The target is a DNA-binding protein from a Candidatus Aenigmatarchaeota archaeon.

Target sequence: MMKILLDTNFLIDLFRFKVDTTELVLHQLYTISPVVEELKALSSRKGKGSRYAKLALKLVEKINVIPCEGDADACLLKLAKDFAVATNDRELRKKLKEKNAKIIYLRAKKKVVL

Starting antibody Fv, numbered sequentially along each chain: VH: QVQLQESGPGLVKPSETLSLTCTVSGGSVTSSSSRLGWIRQPPGKGLEWIGSIGFTGSTDYNPSLKSRVTISVDTSKNQFSLKMNSMTAADTAVYYCARGDYLRNGDILVYNPYSAAYWGQGTLVTVSS VL: QSALTQPPSVSGAPGQRVAISCTGSSANIGGGNFVHWYQQLPRTAPKLLIYGNNERLSGVPDRFSGSQSGTSASLVITGLQPEDEADYFCQSRNNSSSTGVFGTGTKVTVL

Here is the predicted structure of the unmutated complex.
Amino acid sequence: MMKILLDTNFLIDLFRFKVDTTELVLHQLYTISPVVEELKALSSRKGKGSRYAKLALKLVEKINVIPCEGDADACLLKLAKDFAVATNDRELRKKLKEKNAKIIYLRAKKKVVL
Amino acid sequence: QVQLQESGPGLVKPSETLSLTCTVSGGSVTSSSSRLGWIRQPPGKGLEWIGSIGFTGSTDYNPSLKSRVTISVDTSKNQFSLKMNSMTAADTAVYYCARGDYLRNGDILVYNPYSAAYWGQGTLVTVSS
Amino acid sequence: QSALTQPPSVSGAPGQRVAISCTGSSANIGGGNFVHWYQQLPRTAPKLLIYGNNERLSGVPDRFSGSQSGTSASLVITGLQPEDEADYFCQSRNNSSSTGVFGTGTKVTVL
Repeated sequence: MMKILLDTNFLIDLFRFKVDTTELVLHQLYTISPVVEELKALSSRKGKGSRYAKLALKLVEKINVIPCEGDADACLLKLAKDFAVATNDRELRKKLKEKNAKIIYLRAKKKVVL
Repeated sequence: QVQLQESGPGLVKPSETLSLTCTVSGGSVTSSSSRLGWIRQPPGKGLEWIGSIGFTGSTDYNPSLKSRVTISVDTSKNQFSLKMNSMTAADTAVYYCARGDYLRNGDILVYNPYSAAYWGQGTLVTVSS
Repeated sequence: QSALTQPPSVSGAPGQRVAISCTGSSANIGGGNFVHWYQQLPRTAPKLLIYGNNERLSGVPDRFSGSQSGTSASLVITGLQPEDEADYFCQSRNNSSSTGVFGTGTKVTVL
């Protein structure tokens, strides 16, 4: 059983692509305070894209949120030695690999790869 | 320690705009683990949440006040502010600035942006001609 | 928007137990939102006592406890002391407006 930090875009993509989360929810799911604040900002924008941010915020209300000072990427990198990080952001994944962090990602936009 | 101090006029004429500033010391107005807010209390009455702002600039406002309220941050002065348009006698109150932190519940860290762990001392604003 | 409902006052003798109810709806407390409790001593700003339904802030005596069930929450003060005489407010989130909402307030009188 892993502890998994969910980033902003991964959370949004879960709802945008209707991802099968069956294996993901067997683990301890976390996010961080700057990700929550990014989701709040995205949810207040006009247009259809804000819908997925609102759905992500509902999920976040049911999981652990770690307070962290800094932007989301900096915080995820700081915590990566103690947590697996769920992200599809190519730049963040590169930095996480340089630290030998465990990365959780979506393959073909629909399949969680553990 | 985080400390908050309100400043602004104690007297505002009807129909005019209230402008209050909160100065933060011992912490930053751009904290990604907190939200900054305003709460008011009419004399002898209860507390009313006005709104909050996060480090991204995202705001939440009380729906009954939303059309008249703006909360903003000045990072260069480590301050945040409240503007409230079209003041009336019903807006006479003590105004508090506040800061709410993300807090722990045992080993589970929880998101609770509406709790206010730090409060200013409050400033009375009277709306009178 | 509706405030959370609290009794206007409760009273007790020193050493007794008092309980303060905070009643909401499915839009706030019943929607799975946490309840926070504040103490306001005369002529002072409120201070946070209990957050997340039942967590005491550092320095708060253990005679204060909170709980939540259904659409209601409760603050209990055991071993009532003269310094507990104050106004007490609950607070929760309103899902419909995504904002904070306070209770109507309860004056605790120590007899």

The structures and binding effects described here, however plausible, are computed rather than measured.

The modeled complex suggests that VL R93->T/S96->V tightens binding relative to the starting sequence. VL position 93 gives up its salt bridge with target E61. Position 96, previously without steady contact, now packs against target L57, V60 and E61 and makes a backbone hydrogen bond to K40. The pose shifts, and VL N95 gains hydrogen bonds to the target backbone at V60 and I63. Covering this partly hydrophobic helical surface may outweigh the lost charge pair. Both changes are kept, and this design becomes the parent sequence.

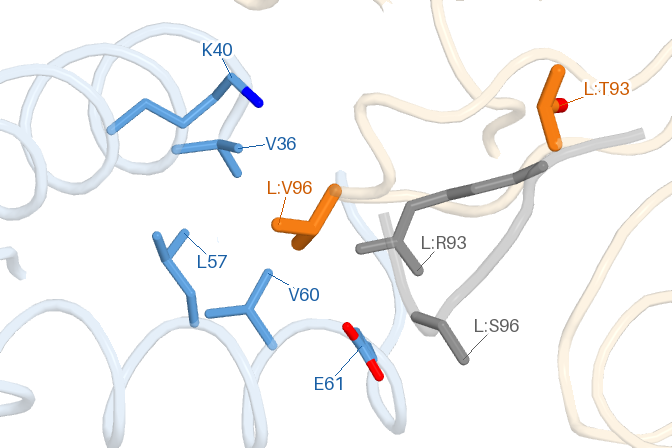
VL R93->T/S96->V is shown with the old binder laid onto the new pose, old side chains gray, new ones orange, and target K40, L57, V60 and E61 blue. Throughout, dashed lines are the polar contacts of just the one model drawn; the text follows the consensus of the predictions, so the two can differ.

If the binder takes on VH R35->K/I108->L, its engagement with the target will likely be severely impaired. In the parent sequence, VH R35 forms a salt bridge with target E37 close to K40, while VH I108 only grazes target Y30. Lysine keeps the charge but may not reproduce arginine's reach and hydrogen bonding. The variant has no reliable pose to confirm this and is dropped.

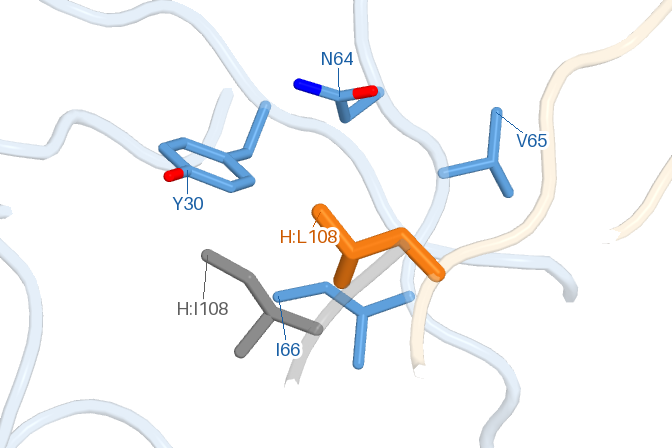
VH I108->L is shown with target Y30, N64, V65 and I66.

The prediction for VH S58->A/Y102->D/V110->A is that binding is sharply down. VH S58 normally rests against target K40 and A41, VH Y102 against target S33, V65 and P67, and VH V110 lightly against target V65. Putting a carboxylate in place of a ring on a largely nonpolar patch is a plausible cost, although the changes are not separated. The parent sequence stands.

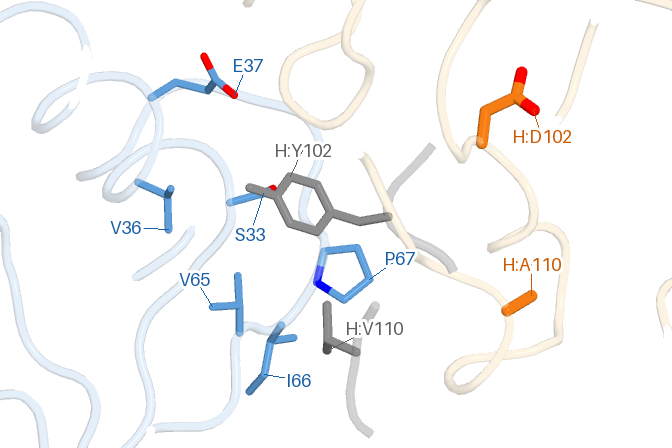
VH Y102->D/V110->A is overlaid on the parent pose near target S33, V65 and P67.

After VH S32->N/T56->G/Y102->F, the binder is expected to hold the target far more loosely than the parent sequence does. VH S32 hydrogen bonds to the backbone of target C68 and G70, an arrangement that the longer asparagine may not match. The step also removes the VH T56 side chain from target E37 and strips the hydroxyl from VH Y102. Any of these could contribute, and none is retained.

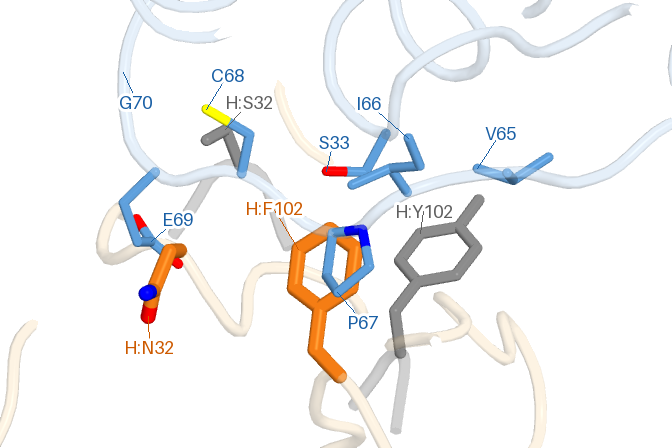
VH S32->N/Y102->F is overlaid on the parent pose beside target S33 and V65 through G70.

Modeling suggests that VH S32->H/S33->I/V110->Y greatly loosens binding. VH S32 and S33 hydrogen bond to the target loop around E69, whereas VH V110 is peripheral. Isoleucine cannot replace serine's side-chain bond to target E69, and histidine may fit the loop poorly. With no dependable pose, the tyrosine's effect cannot be read from this step. The variant is discarded.

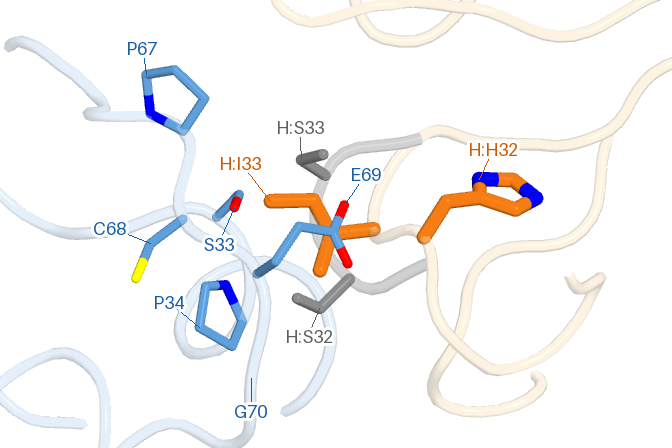
VH S32->H/S33->I is placed on the parent pose with target P34 and P67 through G70.

With VH G54->S/T56->A, engagement will likely be impaired. VH G54 lies at the edge of contact with target E37, and VH T56 packs against that glutamate. Alanine offers less packing surface, while serine may intrude where glycine leaves room or backbone freedom. The loss is plain, though less severe than the preceding ones, and the parent sequence is unchanged.

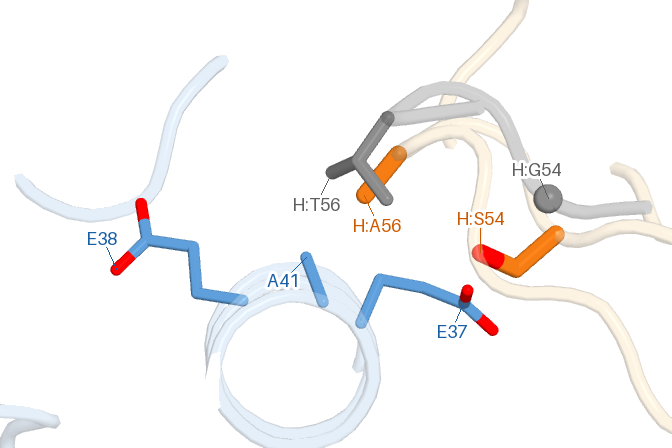
VH G54->S/T56->A is overlaid on the parent pose near target E37, E38 and A41.

For VH S31->K/S32->Y, the call is that predicted binding is far down. VH S31 hydrogen bonds to target E69, and VH S32 to the backbone on either side of it. Lysine could in principle pair with the glutamate, but short hydroxyl side chains may suit this close approach better than a long cation and a ring. Neither change is kept.

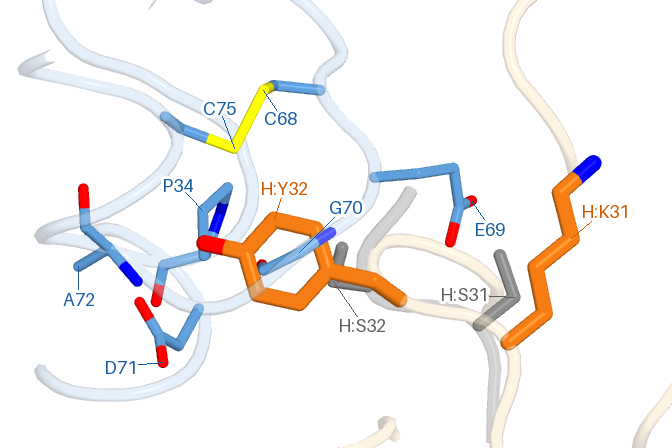
VH S31->K/S32->Y is placed on the parent pose beside target P34 and C68 through A72.

After VH S32->R/I108->Q, the modeled binder holds on much more loosely than the parent sequence. Arginine removes the serine hydroxyl that reaches the backbone of target C68 and G70, and glutamine alters a marginal contact with target Y30. Positive charge near target E69 again appears insufficient to compensate, and the variant is set aside.

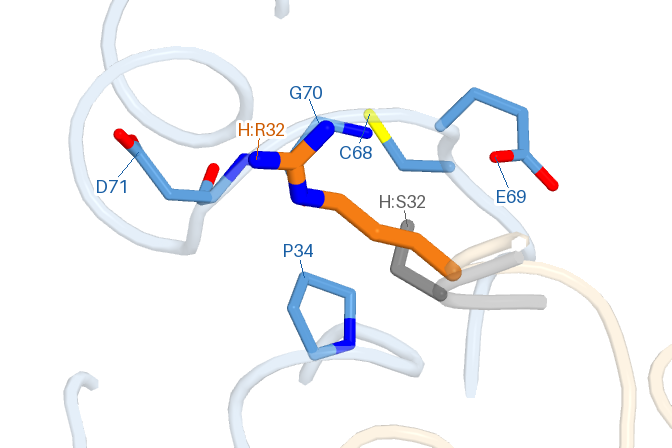
VH S32->R is overlaid on the parent pose with target P34 and C68 through D71.

The model suggests that VH Y102->K/I108->P substantially loosens binding. Lysine lacks the flat ring that VH Y102 lays against target S33, V65 and P67. VH I108 contributes little contact, but proline there could distort CDR-H3. No trustworthy pose distinguishes these explanations, and the parent sequence remains.

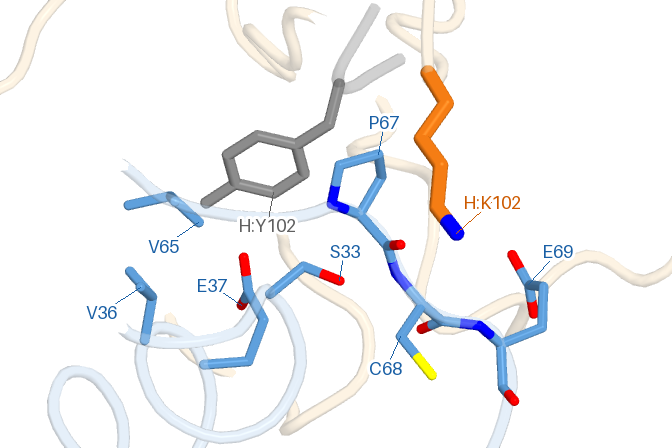
VH Y102->K is placed on the parent pose near target S33, E37, V65 and P67.

If the binder adopts VH S32->Y/VH S33->F/VL N94->S, its engagement will likely be greatly impaired. Aromatic rings replace the VH serines that hydrogen bond to target C68, E69 and G70, probably costing polar contacts and crowding the loop. VL N94 only brushes target E61, and its share of the loss is unknown. The changes are dropped.

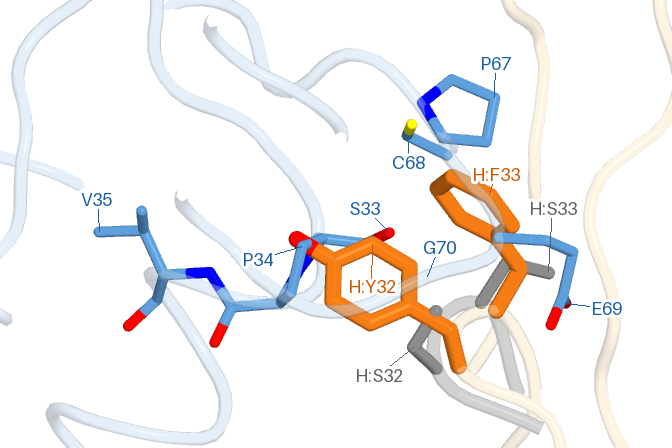
VH S32->Y/S33->F is overlaid on the parent pose beside target S33, P34 and P67 through G70.

The computed call for VH G54->R/V110->L is that binding is steeply down. The original residues make only glancing contact with target E37 and V65, respectively, so lost contacts do not explain the result. Arginine may simply be too large for the glycine site, despite the acid nearby. The parent sequence is retained.

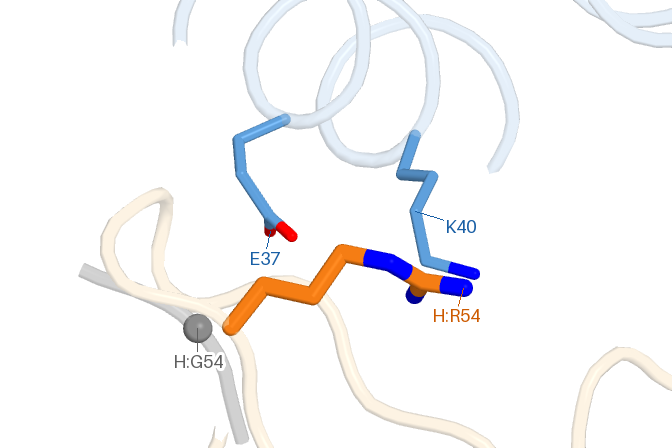
VH G54->R is placed on the parent pose with target E37 and K40.

After VH F55->Y/L109->S/V110->Y, the binder is predicted to hold the target more tightly than the parent sequence does. VH Y55 preserves the ring packing against target P34 and E37. VH positions 109 and 110 go from faint contacts to backbone hydrogen bonds with target N64, while VH Y114 loses a hydrogen bond to target K40. Because the new bonds involve backbone, the gain may reflect better seating of CDR-H3 along the target strand. All three changes carry forward.

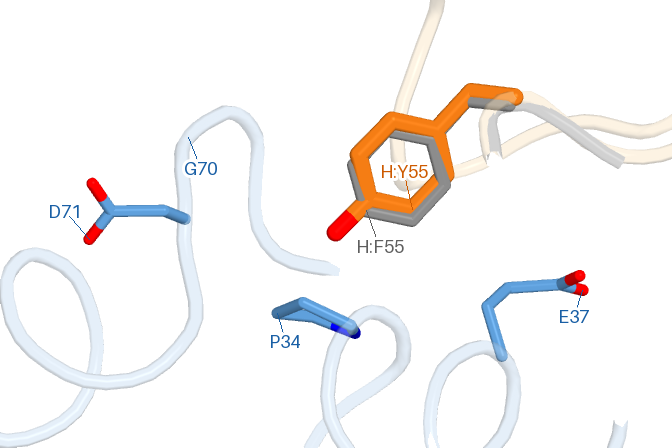
VH F55->Y is shown with target P34, E37, G70 and D71.

The modeled complex suggests that VH S32->M/VL G32->Y/VL N94->K tightens binding. VH M32 keeps the backbone hydrogen bonds to target S33 and E69, and trades serine's side-chain bonds for packing against target P34, E69 and G70. VL Y32 reaches target K62, whose long side chain offers a ring some surface, whereas VL K94 largely loses the contact that asparagine had with target E61. The set becomes the parent sequence, although this step alone cannot apportion the gain.

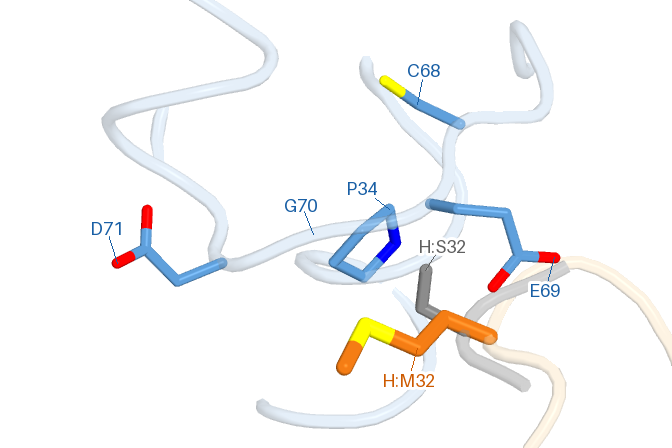
VH S32->M is shown with target P34 and C68 through D71.

With VH R35->K/D60->Y/I108->M, engagement will likely be badly impaired. VH R35 and D60 form salt bridges with target E37 and K40, respectively, and VH I108 now lies against target Y30 and F83. Tyrosine removes one charge and lysine reshapes the other, which plausibly disrupts the match to this helix. The variant cannot be placed reliably and is rejected.

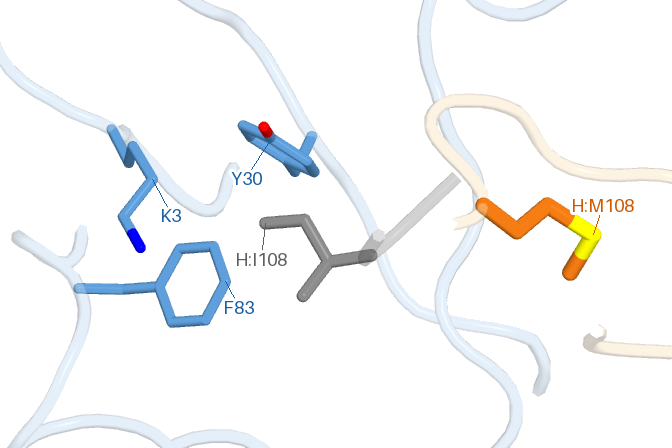
VH I108->M is overlaid on the parent pose near target K3, Y30 and F83.

The prediction for VH M32->S/VL K94->N is that binding is up. VH S32 regains its hydrogen bonds to the backbone of target C68 and G70, and VL N94 again packs against target E61. Both reversions are kept. The result differs from the design made by VH F55->Y/L109->S/V110->Y only in VL G32->Y, which isolates that tyrosine as favorable. The methionine and lysine that accompanied it were, as a pair, a cost.

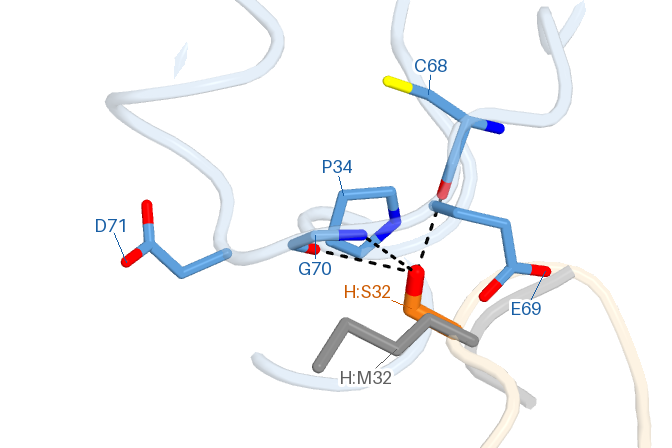
VH M32->S is shown with target P34 and C68 through D71.

After VH R104->K/N105->I, the binder is expected to hold on to the target far more loosely than the parent sequence does. Neither of these CDR-H3 residues makes lasting contact with the target in the parent, and the variant has no dependable pose, so the contacts do not explain the loss. One or both may help maintain the loop shape that positions VH Y102, Y110 and Y111 against the target. Both changes are dropped.

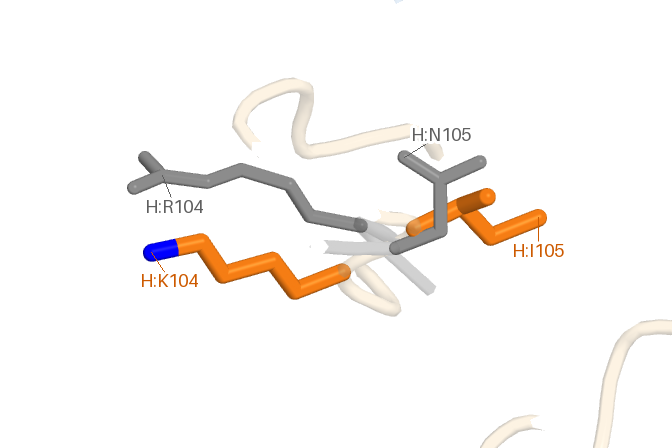
VH R104->K/N105->I is overlaid on the parent pose, with no target residue near enough to be drawn.

The best design overall is the one produced by VH M32->S/VL K94->N, and it is predicted to bind far better than the start. Relative to the starting sequence, it carries VH F55->Y/L109->S/V110->Y and VL G32->Y/R93->T/S96->V.

Final sequence: VH: QVQLQESGPGLVKPSETLSLTCTVSGGSVTSSSSRLGWIRQPPGKGLEWIGSIGYTGSTDYNPSLKSRVTISVDTSKNQFSLKMNSMTAADTAVYYCARGDYLRNGDISYYNPYSAAYWGQGTLVTVSS VL: QSALTQPPSVSGAPGQRVAISCTGSSANIGGYNFVHWYQQLPRTAPKLLIYGNNERLSGVPDRFSGSQSGTSASLVITGLQPEDEADYFCQSTNNVSSTGVFGTGTKVTVL

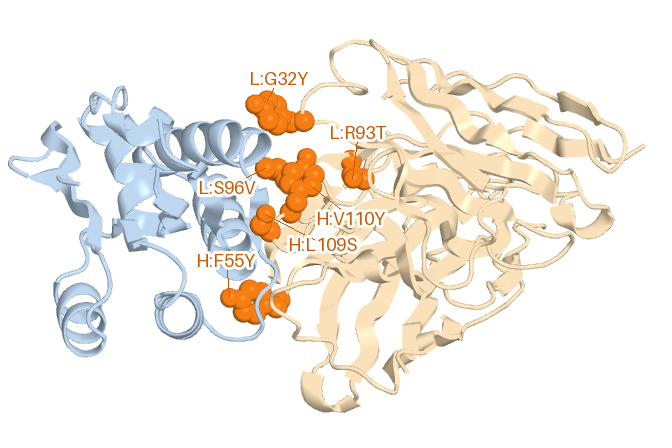
The final complex is shown with the target pale blue, the binder pale orange and side chains that differ from the start as orange spheres.

The predictions favor small hydrogen-bonding side chains, here VH S31, S32 and S33, against the target loop from C68 to G70. On the target helix, they favor complementary charges, VH R35 for E37 and VH D60 for K40, with an aromatic VH residue 55 over target P34. The target stretch from N64 to P67 suits the rings of VH Y102, Y110 and Y111, along with backbone hydrogen bonds from CDR-H3. The light chain extends the interface through hydrophobic VL V96 on target L57, polar VL N95 on the target backbone, and aromatic VL Y32 on target E61 and K62.

The predictions disfavor enlarging the CDR-H1 serines, although flexible methionine is accommodated at VH 32. They also disfavor adding a side chain at VH G54, trimming VH T56, placing charge at VH 102, replacing the VH R104 and N105 pair, and disturbing the salt bridges to target E37 and K40. Each caution rests on changes made in combination.